The target is nucleoside diphosphate kinase from Bacillota.

Target sequence: MEQTFIMVKPDGVEQAVIGQIISRFEAKGYQLVHASVLTISEELAKKHYEAHKDRDFFDDLVSFITSGPVFPMVWQGENIIEEARELIGATNPKEAKAGTIRADFGTSISNNVIHGSDSKENAIREIDLFFHS

Starting minibinder: RESRAEERRRLERQLEAVLERFDRVAREFRASPLAGSAGARAANAHRMFYMFQIVEELQYRIKQAQ

Structure prediction before any mutation:
Amino acid sequence: MEQTFIMVKPDGVEQAVIGQIISRFEAKGYQLVHASVLTISEELAKKHYEAHKDRDFFDDLVSFITSGPVFPMVWQGENIIEEARELIGATNPKEAKAGTIRADFGTSISNNVIHGSDSKENAIREIDLFFHS
Amino acid sequence: RESRAEERRRLERQLEAVLERFDRVAREFRASPLAGSAGARAANAHRMFYMFQIVEELQYRIKQAQ
């Protein structure tokens, strides 16, 4: 069964929408496999964003994602990588389809609350990184 | 009408331009007087993190245009 990595970002955790997000995924029939309240270590954050390690904005990414708790999750279901991204909605909440997480809880591209893996390869990598092998 | 190859190349150019712009914004903040303030640094990190969503969206679209 296909799995994907979903993470509520520090702002989403602060907005207290974790339960509503979980409810959306369960209502679609997906199964929660892992979940944790986690303050990401600097080492973990640097591995997660390592593709951008030479960018001037890299330290800002690491600083924000480590600044407060996140809620990483693993969800399981048929075709879930694509289905989860559809449930999440477009990156810009103004373009997100009604009923998606970003349309309902996001307010702008800079406040879109949630991350979902963009491919099978990245789902495997992110699951391993946050929940290890 | 744009082919998948033309769409991919256009998106890749957009991605590079966005990455360079975000690098510039980060450098400008660090050079500003605001960089001495913990509150301003936290707000800037928040802003940069969410601006990075544009990068992730472009990367996704590039994968879809393959």
């Amino acid at each position: 069964m296909e799995q994907t990595f979903i993470m509520v970002k520090p702002d989403g955790v602060e907005q207290a929408v974790i339960g509503q997000i979980i409810s959306r995924f369960e209502a679609k029939g997906y199964q929660l496999v892992h979940a944790s309240v986690l303050t990401i270590s600097e080492e973990l954050a640097k591995k997660h964003y390592e593709a951008h390690k030479d960018r001037d904005f890299f330290d800002d990414l690491v600083s924000f994602i480590t600044s407060g708790p996140v809620f990483p999750m693993v969800w399981q279901g048929e075709n879930i990588i694509e289905e989860a991204r559809e449930l999440i909605g477009a990156t810009n909440p103004k373009e997100a389809k009604a009923g998606t997480i970003r349309a309902d809880f996001g307010t702008s591209i800079s406040n879109n609350v949630i991350h979902g893996s963009d491919s099978k390869e990245n789902a495997i990598r992110e699951i391993d990184l946050f929940f290890h092998s | 009408r744009e082919s998948r190859a033309e769409e991919r190349r256009r998106l890749e150019r957009q991605l590079e331009a966005v990455l360079e712009r975000f690098d510039r914004v980060a450098r400008e903040f660090r050079a500003s007087p605001l960089a001495g303030s913990a509150g301003a640094r936290a707000a800037n990190a928040h802003r940069m993190f969410y601006m990075f969503q544009i990068v992730e969206e472009l990367q996704y679209r590039i994968k879809q245009a393959q």

All structures and binding effects here, however plausible, are computed predictions rather than measurements.

## Design 1

Our model suggests that M to I at binder position 48 leaves target recognition about the same. Both hydrophobic side chains pack from helix 2 against target F57 and D60. The starting sequence remains the parent, the best design so far.

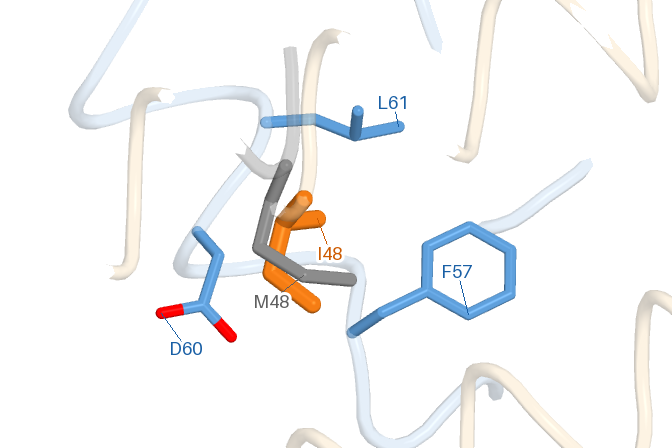
M (gray) to I (orange) at position 48, with target F57, D60 and L61 in blue. Each close-up shows one of several predicted models, with close polar atoms joined by dashes; some don't hold up in repeat predictions, and the text doesn't count them.

## Design 2

For predicted binding, F to M at position 22 plus M to I at position 48 is beneficial. M22, on helix 1, keeps the contact with target F57, while I48 also reaches target L61. Since I48 alone is neutral, flexible M22 probably helps, perhaps in combination with it. This becomes the parent.

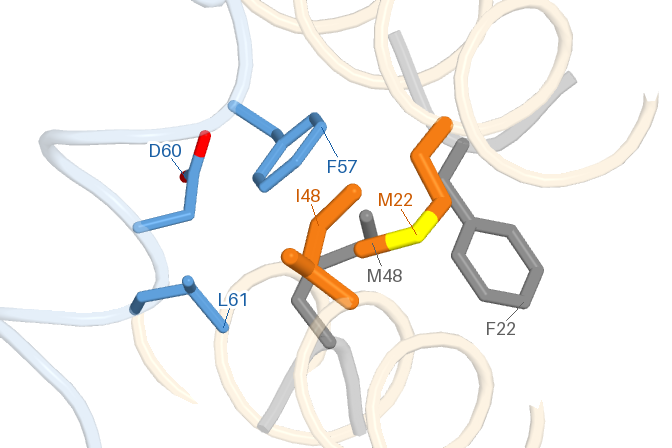
Binder replacements M22 and I48, with target F57, D60 and L61.

## Design 3

F to H at position 52 brings no clear change in computed binding. The new helix 2 ring still rests against target Y49, H52 and L61. It adds a hydrogen bond to target H52, but binder H46 loses one to target S110. The parent stays.

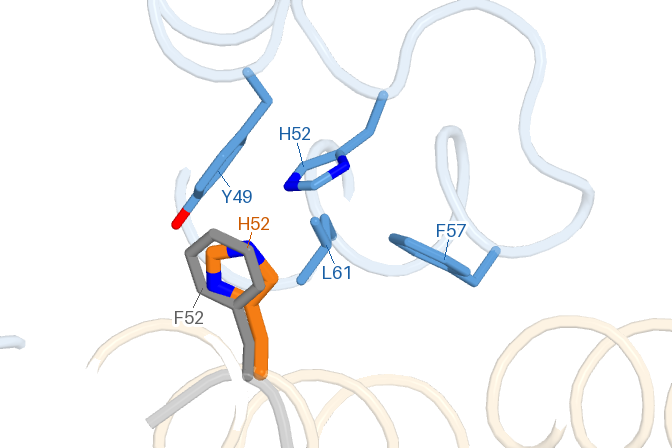
F to H at position 52, with target Y49, H52, F57 and L61.

## Design 4

I'd call L to S at position 19 with H to I at position 46 a predicted loser for binding. S19 trades helix 1 packing against target R55 and F57 for a backbone hydrogen bond to R55. On helix 2, I46 keeps target F64 but cannot hydrogen-bond to target S110. Either loss could matter.

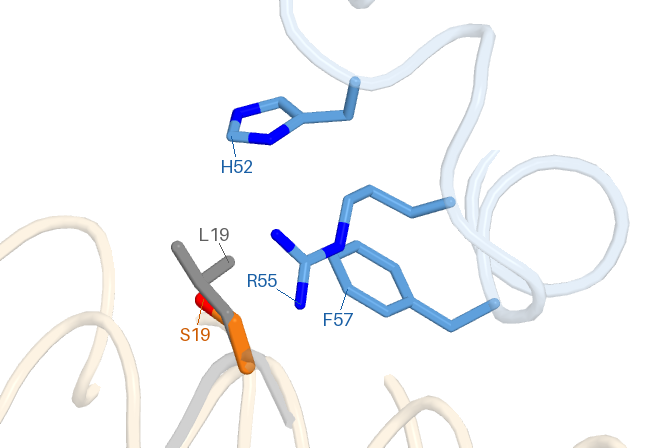
L to S at position 19, with target H52, R55 and F57.

## Design 5

Checked in silico, D to Q at position 23 looks like a wash. This helix 1 residue keeps its packing and its hydrogen bond to the target D56 backbone. Removing the charge costs a salt bridge to target R55 but relieves repulsion from D56, and these effects may cancel.

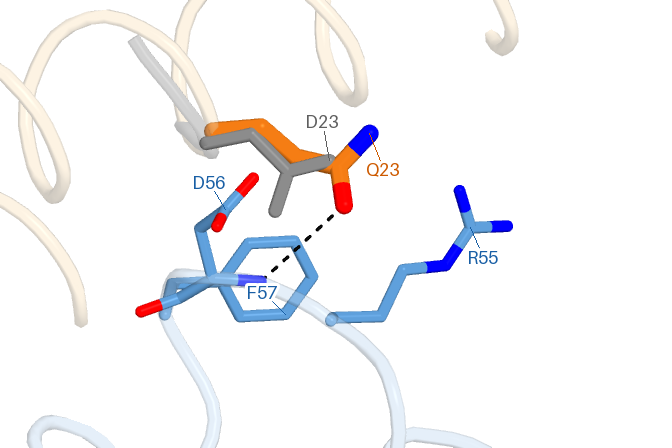
D to Q at position 23, with target R55, D56 and F57.

## Design 6

Our model suggests that M to A at position 22 with I to W at position 48 greatly hinders recognition. A22 still touches target F57, but W48 leaves it and meets target F64. Shrinking one side chain while enlarging the other may spoil the fit around F57.

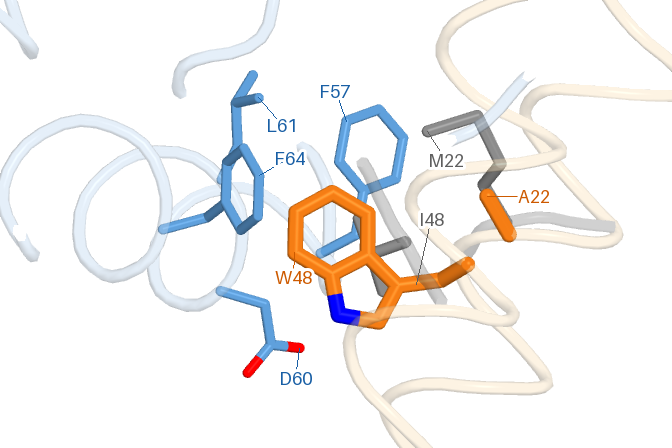
Binder replacements A22 and W48, with target F57, D60, L61 and F64.

## Design 7

For modelled binding, R to Y at position 30 plus F to M at position 49 is highly detrimental. Y30, on helix 1, gains a hydrogen bond to target D60 but forfeits the salt bridge to target D56. M49, on helix 2, exchanges target K9 for L61. The binder shifts, and its E16 and L19 lose their contacts. Neither replacement can be blamed separately.

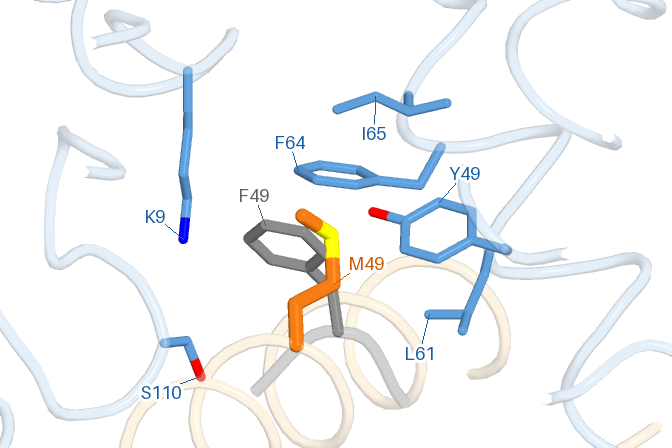
F to M at position 49, with target K9, L61, F64 and neighbors.

## Design 8

M to R at position 22 with D to E at position 23 gives a large drop in predicted binding. The binder cannot be placed reliably, so contacts offer no explanation. One possibility is that charged arginine is a poor partner for target F57.

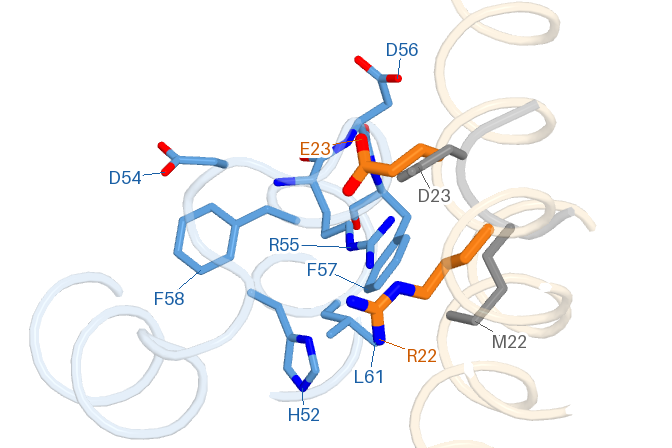
Binder replacements R22 and E23 overlaid on the parent's pose, near target R55, D56 and F57.

## Design 9

I'd call A to Q at position 45 neutral for predicted binding. Alanine on helix 2 touches only target F64, whereas glutamine also reaches target D60 and S63. The cost of partly burying a polar amide may offset the extra packing.

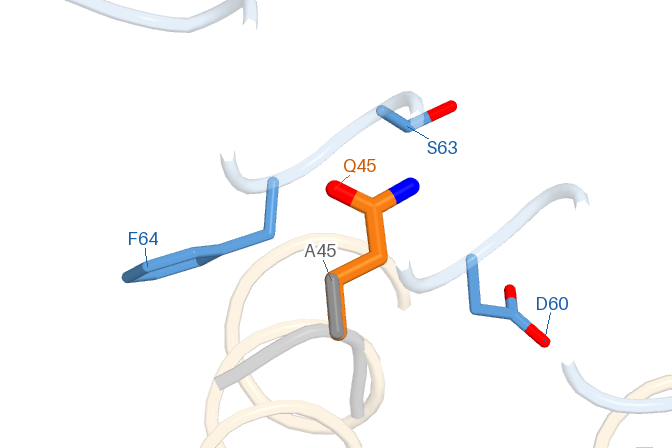
A to Q at position 45, with target D60, S63 and F64.

## Design 10

In silico, R to K at position 27 looks like an even trade. Lysine still lies against target D56 but lacks the salt bridge, suggesting that this helix 1 charge pair is dispensable.

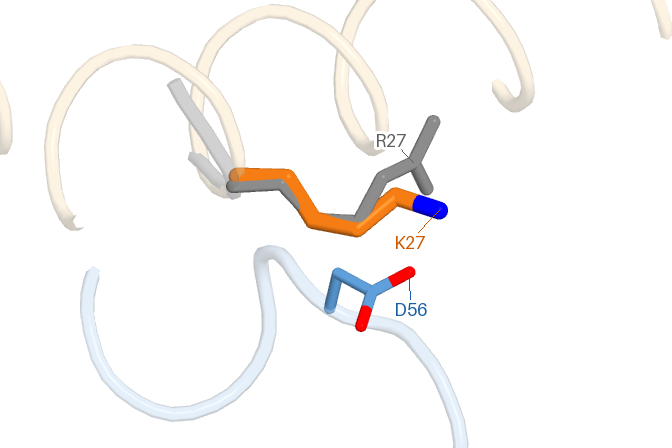
R to K at position 27, with target D56.

## Design 11

Our model suggests that A to R at position 26 hinders recognition. The arginine forms a salt bridge to target D60, but binder R30, one turn along helix 1, loses both its bonds to target D56. The new side chain may displace a more useful neighbor.

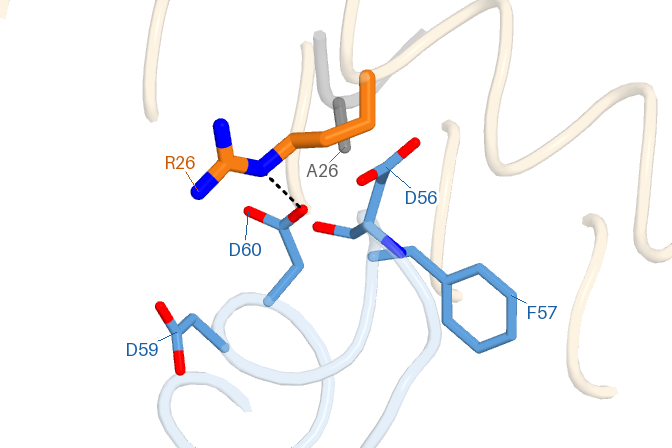
A to R at position 26, with target D56, F57, D59 and D60.

## Design 12

For predicted binding, A to M at position 45 is beneficial. Methionine covers target S63 as well as F64, and binder Q53 regains a hydrogen bond to target N112, although binder H46 lets go of target S110. Glutamine reaches this patch without benefit, so hydrophobic character probably matters beyond length. This is the new parent.

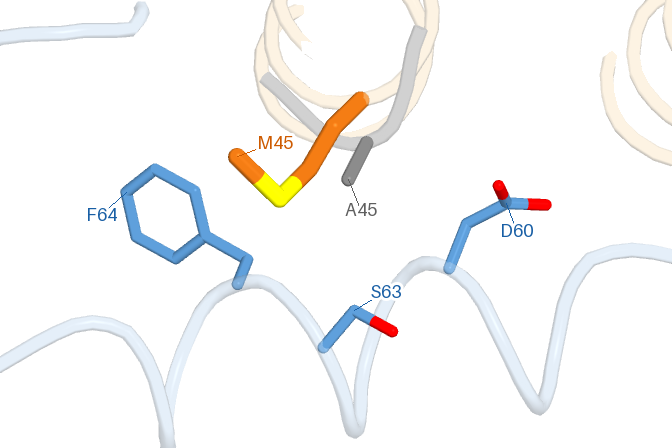
A to M at position 45, with target D60, S63 and F64.

## Design 13

With Q to F at position 53, computed binding decreases. Glutamine on helix 2 hydrogen-bonds to target K9 and N112 and touches I109, while phenylalanine merely leans on N112. This polar site appears to need a hydrogen-bonding partner.

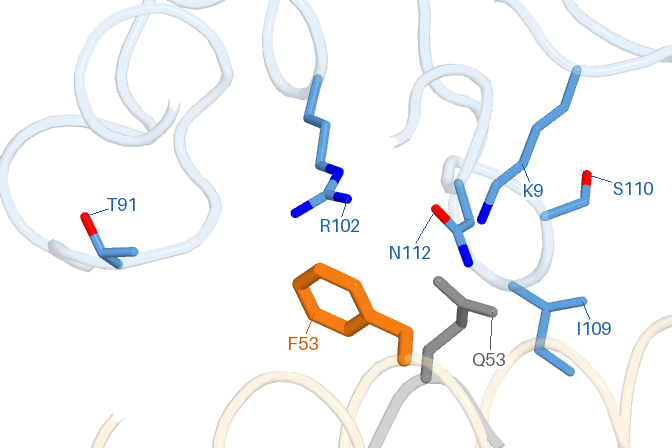
Q to F at position 53, with target K9, I109, N112 and neighbors.

## Design 14

I'd call L to Q at position 19 neutral for expected binding. Glutamine preserves the packing against target R55 and F57 and adds a hydrogen bond to R55. Unlike serine, it seems long enough to stand in for leucine. The parent keeps L19.

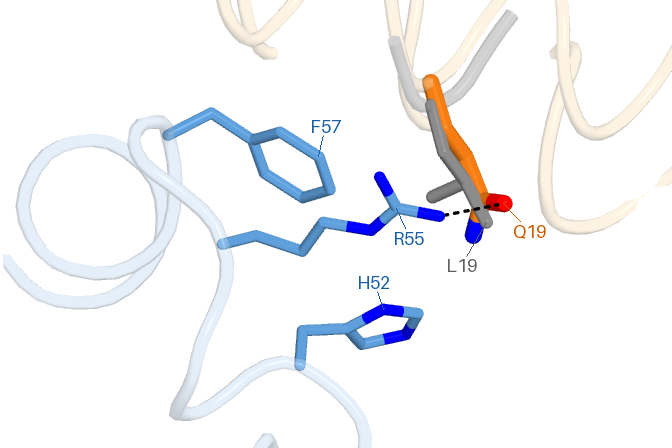
L to Q at position 19, with target H52, R55 and F57.

## Design 15

Checked in silico, D to F at position 23 looks like a major downgrade. No dependable pose emerges, so the cause is uncertain. Since glutamine is tolerated, ring bulk or loss of the hydrogen bond to target D56 seems likelier than loss of charge.

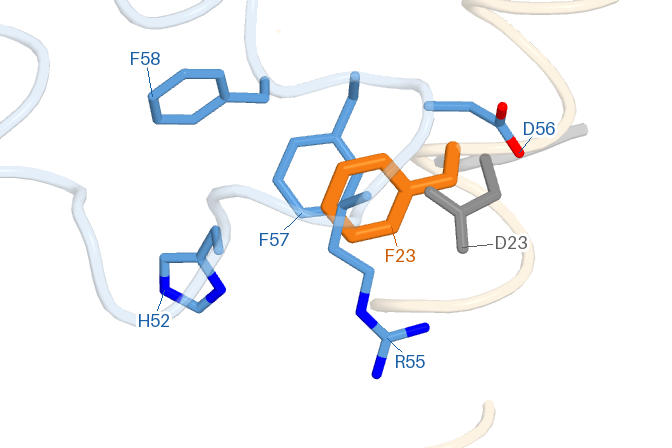
D to F at position 23 overlaid on the parent's pose, near target R55, D56 and F57.

## Design 16

Our model suggests that E to Y at position 20 with Y to E at position 60 severely hinders recognition. Position 20, on helix 1, has little target contact either way. On helix 2, Y60 packs against target R85 and D118, whereas E60 pairs with R85 but puts negative charge beside D118. Repulsion and lost packing are plausible causes, though neither replacement is tested alone.

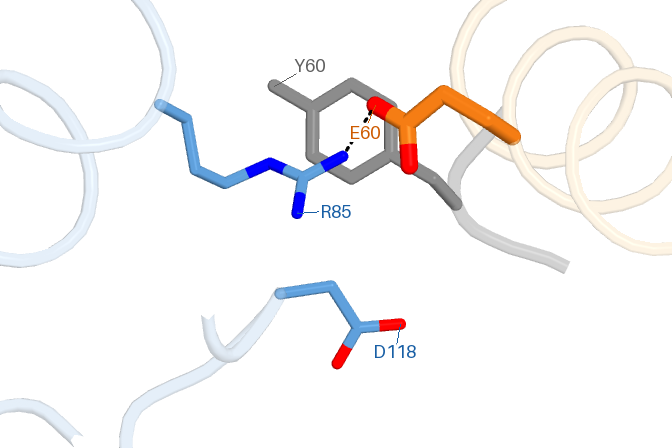
Y to E at position 60, with target R85 and D118.

## Design 17

For modelled binding, Y to L at position 50 plus E to Y at position 57 is strongly detrimental. On helix 2, L50 loses target I109, and Y57 lacks the hydrogen bond to target T91. The binder also moves, breaking bonds to target N112 and D118, which may explain the size of the drop.

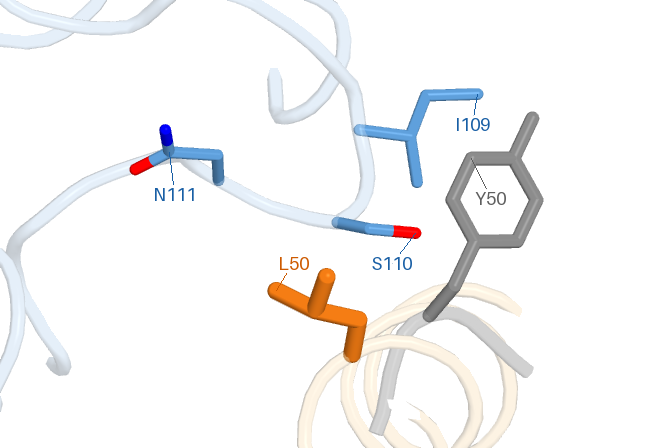
Y to L at position 50, with target I109, S110 and N111.

## Design 18

With Y to G at position 50, predicted binding increases. Glycine only grazes target I109 and S110, where tyrosine packs, but binder H46 now touches S110 and hydrogen-bonds to target N111, and binder M45 reaches target D60. Glycine usually destabilizes helices, but here removing bulk may let its neighbors settle closer. The replacement is kept.

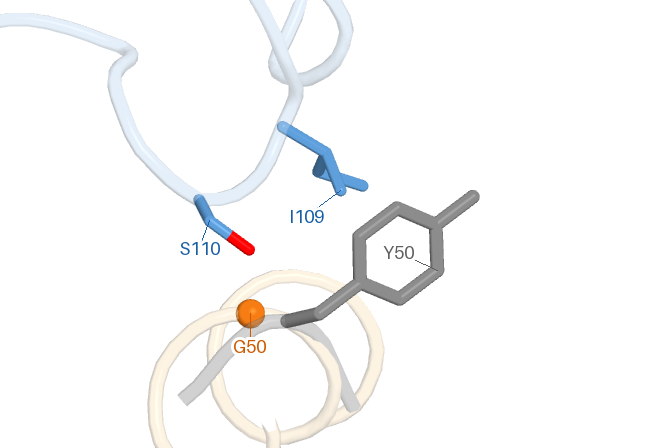
Y to G at position 50, with target I109 and S110.

## What the predictions favor

Design 18 is the best overall, carrying M22, M45, I48 and G50, and its predicted binding is far better than the start's.

Final sequence: RESRAEERRRLERQLEAVLERMDRVAREFRASPLAGSAGARAANMHRIFGMFQIVEELQYRIKQAQ

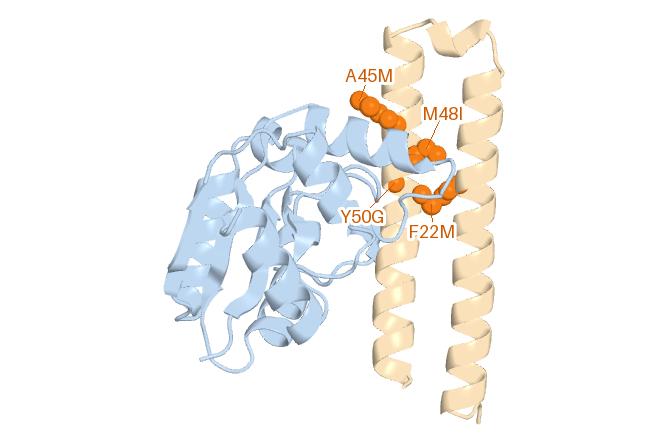
The final complex, with the target pale blue, the binder pale orange and side chains changed from the start as orange spheres.

The predictions favor flexible or medium-sized hydrophobic side chains around two target phenylalanines: binder M22 and I48 at F57, and binder M45 beside F49 at F64. They also favor little bulk at binder positions 26 and 50. Position 19 accepts leucine or glutamine, and position 52 phenylalanine or histidine.

Around that packing, the favored binder has hydrogen-bonding D or Q at 23, R30 paired with target D56, Q53 bonded to target K9 and N112, and Y60 against target R85 and D118.

The models argue against phenylalanine at binder position 23 or 53 and arginine at 26. The combinations S19/I46, A22/W48, Y30/M49, R22/E23, Y20/E60 and L50/Y57 are also best avoided, though the evidence applies only to each pair.